# Interface edits in a minibinder against CD70

The target is the CD70 antigen from the cat family, Felidae.

Target sequence: MDKNRPGRSGCEETWRPSRLLGHSCLERDMAELQLNHTGQRLDHRLRWQGSPALGRSFVDGLELDDGGQLRVRRGGVYRLHIQVTLANCSSSTRAARPPRATLTVGICSPAAHSISLLRLSFHGGCVAASQRLTPLARGDTLCTNLTLPLLPSANADETFFGVQLVHP

Starting binder sequence: PFPIGLGSLSEAELDRLVAQLREEMRPYLSEEELDDLIYYLEQIHNIDNFDEYLVDFIKPMFPDHAERLFDFFRRFAAQ

Predicted complex (target, then binder):
């Protein structure tokens, strides 16, 4: 049992408030994800991936489940950010009107915590992007959905999703 | 259900497909439905596995007209 395990989180919870802190506590729960198209069937729910082997994406202190959804390990206030760019959207439009799609980010599990956190429209554009602060609890799973199963760009500089623990 | 036999399309091929699609499917699909399909075609026309993406889109989005659409795309591919 290595108590000196490099902590992305992990301060001894004991006695911190009552004493001068002689031990460094690092709050590093954060992730920056890129879209996962591997094995994707057409679905309203987007799947994400994160690894240094994929370049600039990573997951630290959080968990990415088998379905490509981000799960919180530590409760606290997080900053969420997302940008989704629709593939081939700016190159031509042969349709008479823009797509009527909405991007949502929310807590999809557990059911007791289920709530929408961001709702963005592609109305009039190819890009939906926003950020917000929100409390999240241990075990909360974040899901992202499109109301139409459109194809986002897989380019990591155009489509990305991330979180950062800002206050434990 | 089974392959349409349509590979990725150039911009010119997509223009021809869209024009024929509107003409043949106008009696069966609303303008909104046609625009949704055409928009998706624009997204995927130059992607590997275009055929699979198109089938996966049509079946759930246009269940009442899926066979008619598949027949259309097969005929276009045979040109």
């Amino acid at each position: 049992m290595d108590k000196n395990r490099p902590g992305r989180s992990g301060c001894e919870e004991t006695w911190r408030p009552s004493r001068l802190l002689g031990h460094s506590c690092l709050e590093r729960d954060m992730a920056e994800l890129q879209l996962n198209h591997t094995g994707q069937r057409l679905d309203h729910r987007l799947r994400w991936q994160g690894s240094p082997a994929l370049g600039r994406s990573f997951v630290d202190g959080l968990e990415l489940d088998d379905g490509g959804q981000l799960r919180v390990r530590r409760g606290g206030v997080y900053r969420l950010h997302i940008q989704v760019t629709l593939a081939n959207c700016s190159s031509s439009t042969r349709a008479a009107r823009p797509p009527r799609a909405t991007l949502t980010v929310g807590i999809c599990s557990p059911a007791a915590h289920s709530i929408s956190l961001l709702r963005l429209s592609f109305h009039g554009g190819c890009v939906a992007a926003s950020q917000r602060l929100t409390p999240l609890a241990r075990g909360d799973t974040l899901c992202t959905n499109l109301t139409l199963p459109l194809l986002p760009s897989a380019n990591a500089d155009e489509t990305f999703f991330g979180v950062q623990l800002v206050h434990p | 259900p089974f392959p349409i036999g349509l590979g990725s399309l150039s911009e010119a091929e997509l223009d021809r497909l869209v024009a024929q699609l509107r003409e043949e499917m106008r009696p069966y699909l609303s303008e909104e439905e046609l625009d949704d399909l055409i928009y998706y075609l624009e997204q995927i026309h130059n992607i590997d596995n275009f055929d699979e993406y198109l089938v996966d889109f049509i079946k759930p989005m246009f269940p009442d007209h899926a066979e008619r659409l598949f027949d259309f795309f097969r005929r276009f591919a045979a040109q």

All structures and changes in binding described here are computational predictions rather than experimental observations.

## Glu42Asn + Asn46His

Predicted affinity is essentially unchanged by Glu42Asn + Asn46His. On binder helix 2, Asn42 gives up the glutamate's salt bridge to target Arg94 but still hydrogen bonds to Ser92 and Arg94. In the following binder loop, His46 loses a hydrogen bond to target Asn88, perhaps offset by a new one from Asn42 to that residue's backbone. The starting design remains the parent sequence, the best so far and the basis for further edits.

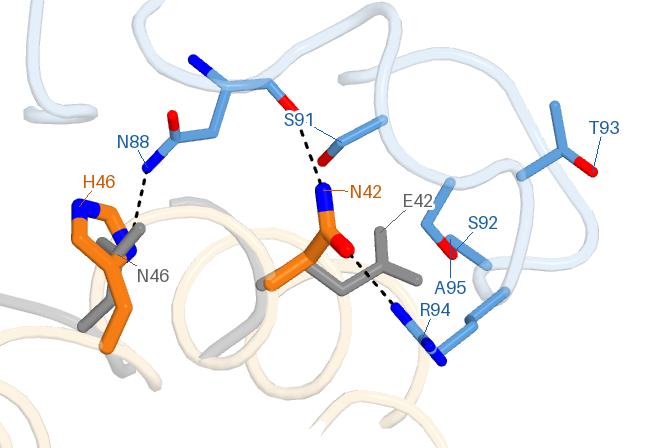
Glu42Asn + Asn46His near target Asn88, Ser92 and Arg94, with old side chains gray, new ones orange and target residues blue. Each close-up shows one of several predicted models, with close polar atoms joined by dashes; the discussion ignores those that don't recur across predictions.

## Glu11Val + Arg22Ala

With Glu11Val + Arg22Ala, predicted affinity decreases sharply. In the parent sequence, both helix 1 residues hold target Arg94: Glu11 pairs with its charge and Arg22 hydrogen bonds to its backbone. Neither replacement side chain can do this, a plausible explanation, although the mutant cannot be placed reliably on the target.

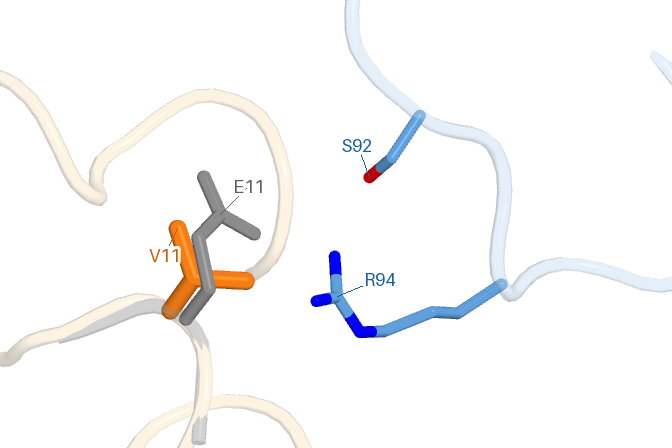
Glu11Val, overlaid on the parent's pose, near target Ser92 and Arg94.

## Leu14Glu + Asn46His

The predicted effect of Leu14Glu + Asn46His is negative. Binder Leu14, on helix 1, originally rests against target Arg94, but the mutant's binding geometry is uncertain. Because Asn46His was tolerated in another pairing, suspicion falls on placing a charge at this hydrophobic position.

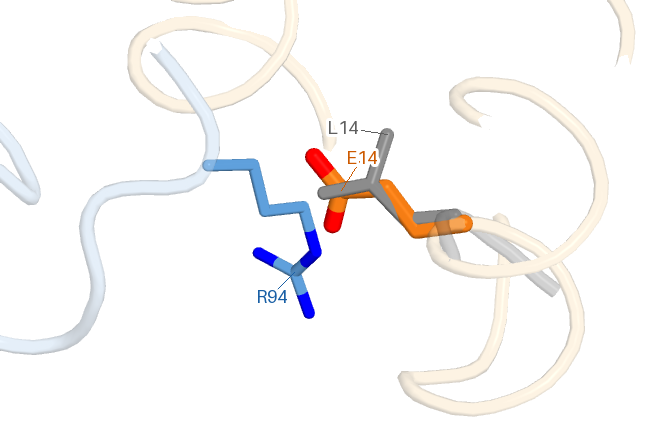
Leu14Glu, superimposed on the parent's pose, beside target Arg94.

## Tyr39Phe + Tyr40Phe

Predicted affinity increases with Tyr39Phe + Tyr40Phe. On binder helix 2, Phe39 keeps the tyrosine's contacts with target Leu86, Cys89, Pro99 and Leu150 and adds Ser92, while Phe40 reaches target Leu150 as well as Leu42. Removing the hydroxyls probably suits this largely nonpolar surface, though neither edit can be credited alone. Binder Asp36 also gains a salt bridge to target Arg97. This mutant becomes the parent sequence.

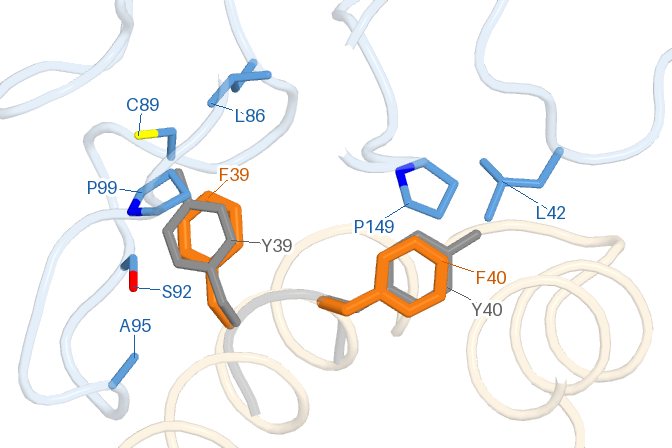
Tyr39Phe + Tyr40Phe among target Leu42, Leu86, Cys89 and Pro99.

## Glu32Lys + Phe39Trp

Glu32Lys + Phe39Trp has a strongly negative predicted effect. Reversing the charge at binder position 32, on helix 2, removes a salt bridge to target Arg97, and binder Asp36 loses its own. Trp39 no longer touches target Cys89 or Ser92. Charge repulsion and an oversized ring could both contribute.

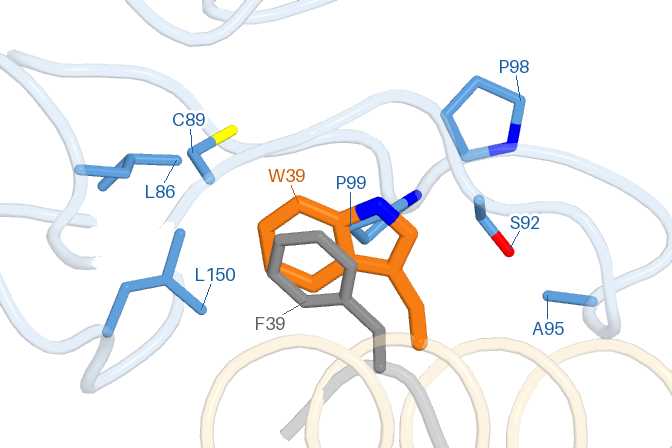
Phe39Trp among target Leu86, Cys89, Pro99 and Leu150.

## Asp56Gln + Phe57Gln

A large decrease in predicted affinity follows Asp56Gln + Phe57Gln. On binder helix 3, Gln56 cannot keep the salt bridge to target Arg41, and Gln57 puts a polar amide where a ring lay against target Leu42 and Pro149. Both glutamines hydrogen bond to the target backbone, apparently a poor exchange for charge pairing and hydrophobic burial.

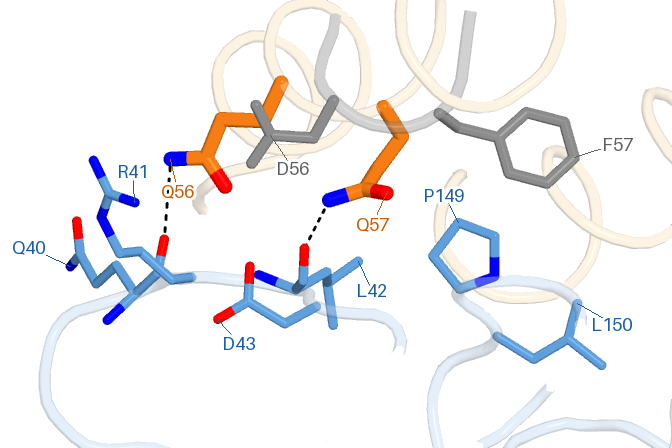
Asp56Gln + Phe57Gln near target Gln40, Arg41, Leu42 and Pro149.

## Phe39Leu + Glu52Pro

Phe39Leu + Glu52Pro leaves predicted affinity about level and is not retained. Binder Leu39 still meets target Cys89, Pro99 and Leu150, though not Leu86 or Ser92, suggesting that an aromatic ring is dispensable here. Position 52, on binder helix 3, makes no lasting target contact before or after.

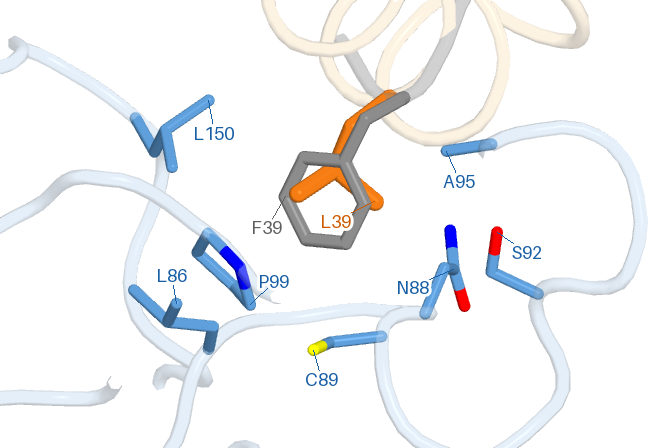
Phe39Leu with target Leu86, Cys89, Pro99 and Leu150.

## Glu11Asp + Phe40Pro

For Glu11Asp + Phe40Pro, predicted affinity decreases. Binder Asp11 preserves the salt bridge to target Arg94, whereas Pro40 loses contact with target Leu42. Proline is the likelier cause, since it offers less nonpolar surface and may distort helix 2.

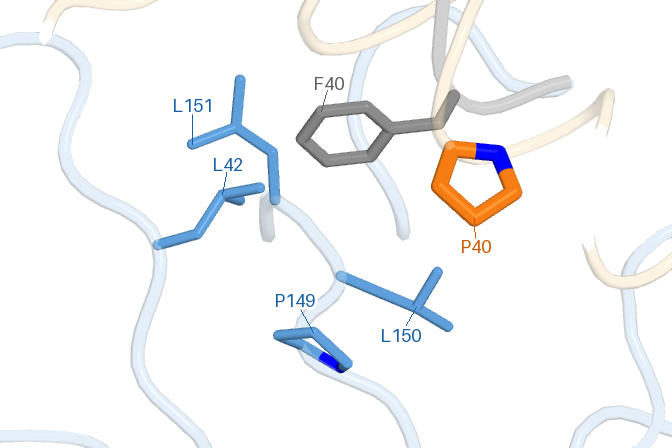
Phe40Pro near target Leu42, Leu150 and Leu151.

## Glu32Asp + Asp56Ala

Predicted affinity decreases steeply with Glu32Asp + Asp56Ala. Binder Asp32 still pairs with target Arg97, but Ala56 forfeits the salt bridge to target Arg41 and the hydrogen bond to the Leu42 backbone. Binder Phe40 also loses its packing. Together with the Asp56Gln mutant, this suggests that the acid at position 56 matters, though neither mutant isolates it.

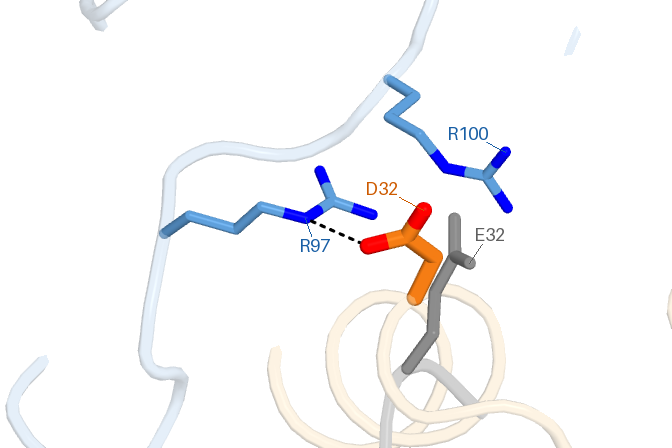
Glu32Asp beside target Arg97 and Arg100.

## Ile47Met + Pro60Arg

The predicted effect of Ile47Met + Pro60Arg is positive. Met47, in a binder loop, settles against target Leu151, which isoleucine only grazed. On helix 3, where Pro60 had no stable partner, Arg60 forms a salt bridge with target Asp43, hydrogen bonds to the Leu42 backbone and lies against Pro149. Both longer side chains appear to extend the interface, and both enter the parent sequence.

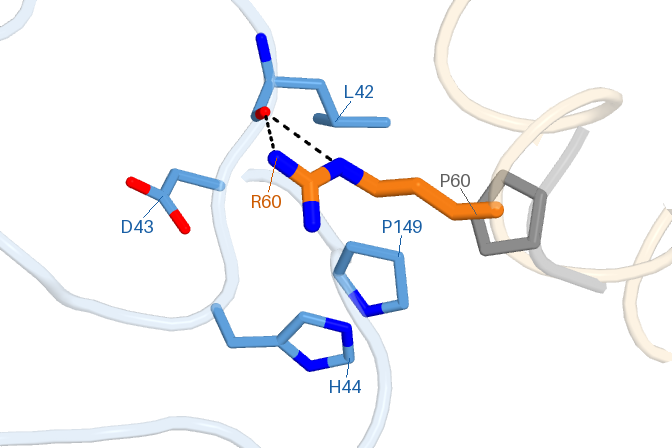
Pro60Arg with target Leu42, Asp43 and Pro149.

## Phe2Pro + Glu42Asp

Phe2Pro + Glu42Asp decreases predicted affinity. Binder position 2, in the N-terminal loop, has no persistent target contact. The shorter Asp42 keeps the salt bridge to target Arg94 but loses hydrogen bonds to the Thr93 and Arg94 backbone. Binder Arg60 also loses its salt bridge, so the cause may not be local.

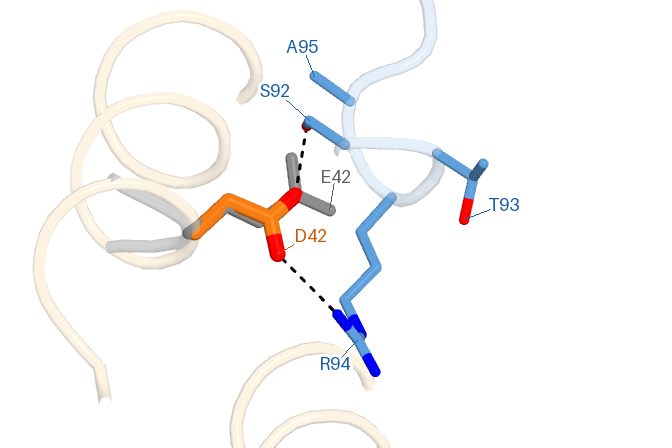
Glu42Asp beside target Ser92, Thr93 and Arg94.

## Glu42Asp + Lys59Arg

Glu42Asp + Lys59Arg has a negative predicted effect. Neither residue at position 59 of binder helix 3 engages the target steadily. Asp42 again misses the backbone of target Thr93 and Arg94, and binder Val18 and Phe40 lose contact with target Arg94 and Leu151, respectively.

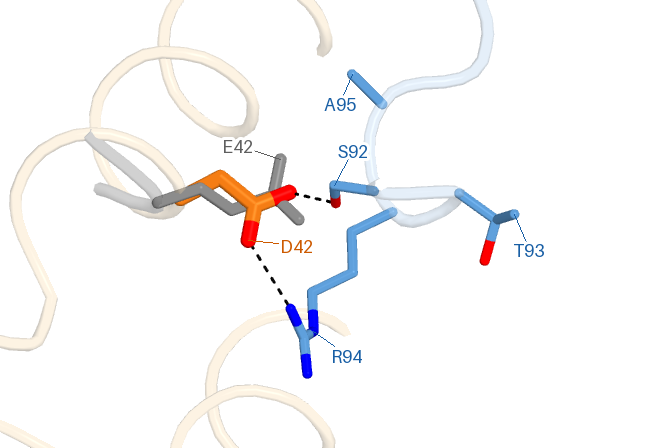
Glu42Asp against the target loop from Ser92 to Ala95.

## Leu14Ala + Asp36Ser

With Leu14Ala + Asp36Ser, predicted affinity decreases. Binder Ala14 still touches target Arg94, but Ser36, on helix 2, cannot form the salt bridge to target Arg97. Losing an acid beside this arginine-rich loop is a plausible cause, although the smaller alanine may also contribute.

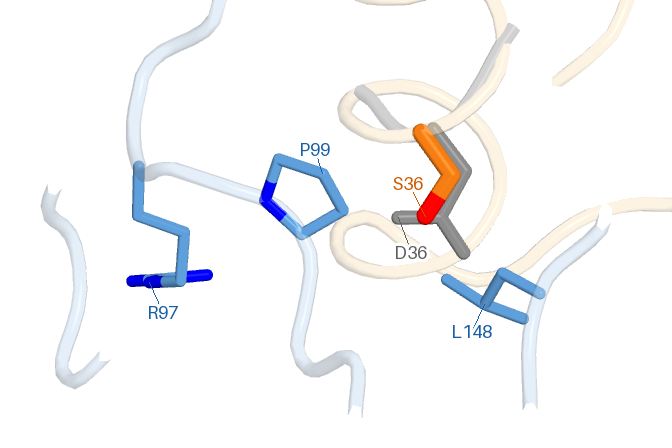
Asp36Ser near target Arg97, Pro99 and Leu148.

## Glu23Ala + Glu42Asp

The Glu23Ala + Glu42Asp mutant shows decreased predicted affinity. Position 23, on binder helix 1, has no steady target partner, and this time Asp42 keeps the glutamate's interactions. Contacts at the edited sites therefore do not explain the result, though binder Val18, Phe40 and Arg60 lose interactions elsewhere.

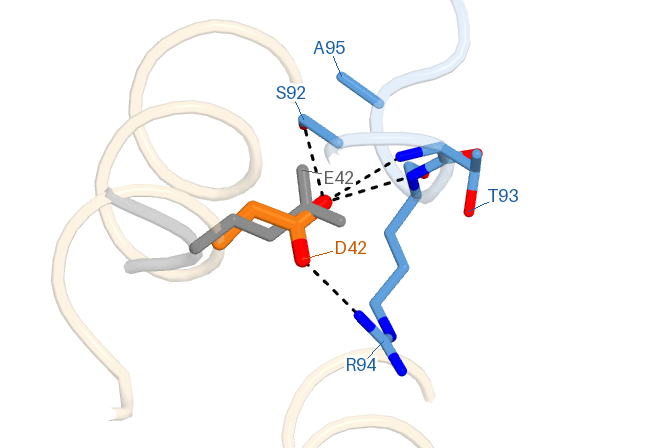
Glu42Asp with target Ser92, Thr93, Arg94 and Ala95.

## Phe40Tyr + Arg60Pro

For Phe40Tyr + Arg60Pro, the predicted effect is strongly negative. Both edits restore starting residues. Binder Pro60 abandons target Leu42, Asp43 and Pro149, and Tyr40 loses target Leu151. This supports the value of Phe40 and Arg60 together without separating their contributions.

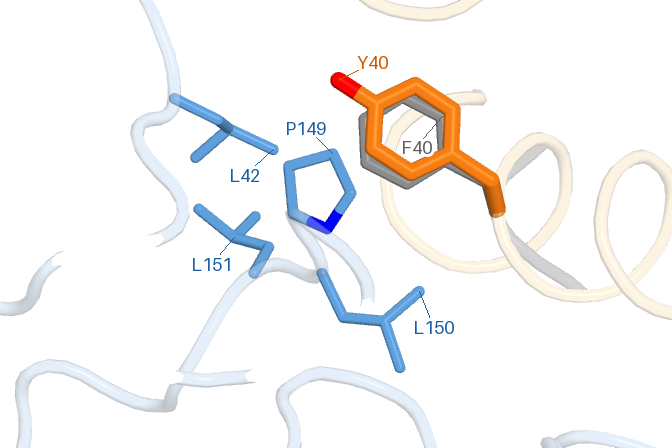
Phe40Tyr among target Leu42, Leu150 and Leu151.

## Glu42Asp + Phe50Pro

Predicted affinity holds roughly steady with Glu42Asp + Phe50Pro, and the parent sequence stays. Binder Asp42 retains the glutamate's interactions, while position 50, on helix 3, makes no sustained target contact. Aspartate is thus not always costly. Unlike in the other Asp42 mutants, binder Val18 and Phe40 keep their packing, which may account for the difference.

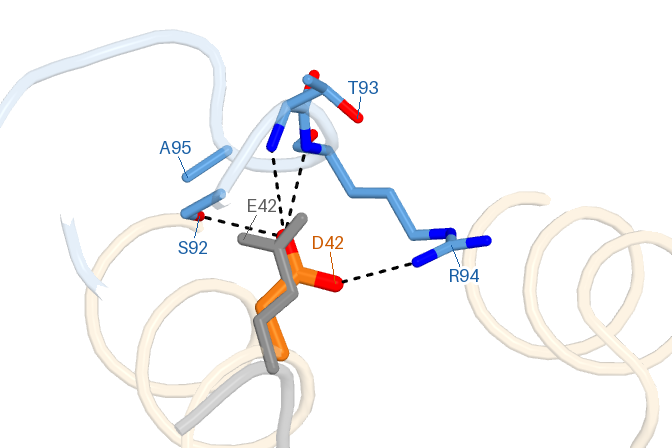
Glu42Asp near target Ser92, Thr93 and Arg94.

## Gln43Met + Met47Val

Gln43Met + Met47Val greatly decreases predicted affinity. On binder helix 2, Gln43 hydrogen bonds to the backbone of target Ala87 and Leu151, whereas methionine merely rests against them. The shorter Val47 scarcely reaches target Leu151, and binder Phe39 and Phe40 both lose target Leu150. Lost hydrogen bonds and looser packing may both matter.

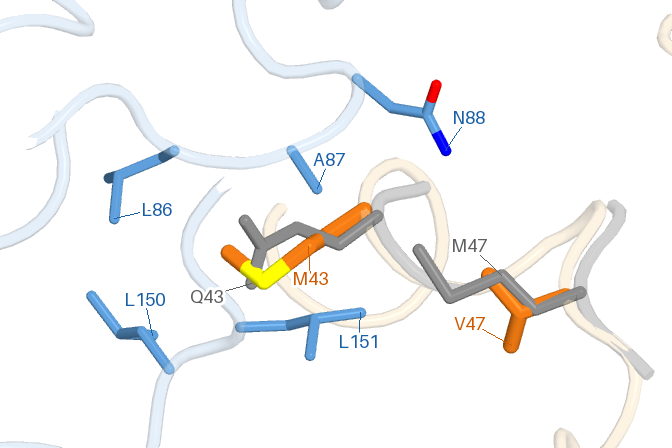
Gln43Met + Met47Val beside target Ala87, Asn88 and Leu151.

## Gln43Leu + Arg60Asp

Predicted affinity decreases sharply for Gln43Leu + Arg60Asp. Binder Leu43 lacks the amide that bonded to target Ala87 and Leu151. Binder Asp60 finds target His44 but loses Leu42, Asp43 and Pro149, and its charge probably repels Asp43. Either edit could be responsible.

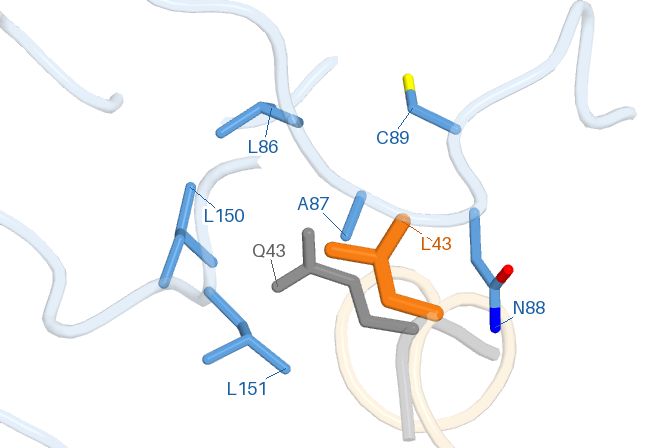
Gln43Leu among target Ala87, Asn88, Cys89 and Leu151.

## The final design and what CD70 favors

The best design carries Tyr39Phe + Tyr40Phe + Ile47Met + Pro60Arg. Its predicted affinity is far above that of the start, and its interface is modelled with confidence.

Final binder sequence: PFPIGLGSLSEAELDRLVAQLREEMRPYLSEEELDDLIFFLEQIHNMDNFDEYLVDFIKRMFPDHAERLFDFFRRFAAQ

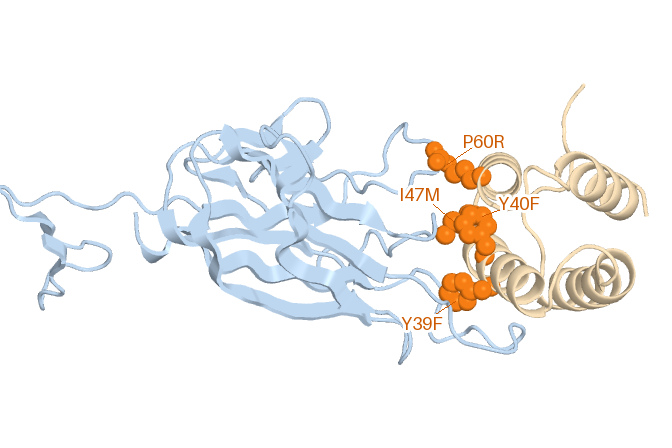
The final complex, with the target pale blue, the binder pale orange and side chains that differ from the start as orange spheres.

The predictions favor a hydrophobic center flanked by complementary charges on this site of target loops, although paired edits leave individual roles inferred. Phenylalanines at binder positions 39 and 40 cover target Leu42, Leu86, Pro99 and Leu150, with leucine apparently tolerated at 39. Binder Met47 and Phe57 extend this nonpolar surface to target Leu151 and Pro149.

Around the center, the favored binder presents acids to the target's arginines: positions 11, 15 and 42 to Arg94, positions 32, 35 and 36 to Arg97, and position 56 to Arg41. Binder Arg60 supplies the opposite charge for target Asp43. Binder Gln43 and Arg22 hydrogen bond to exposed target backbone, as does Glu42, which appears safer than aspartate.

The predictions argue against neutralizing or reversing the charges at binder positions 11, 22, 32, 36, 56 and 60, and against making position 43 nonpolar. They also disfavor mutants with tryptophan at 39, tyrosine or proline at 40, valine at 47, glutamine at 57, or glutamate or alanine at 14.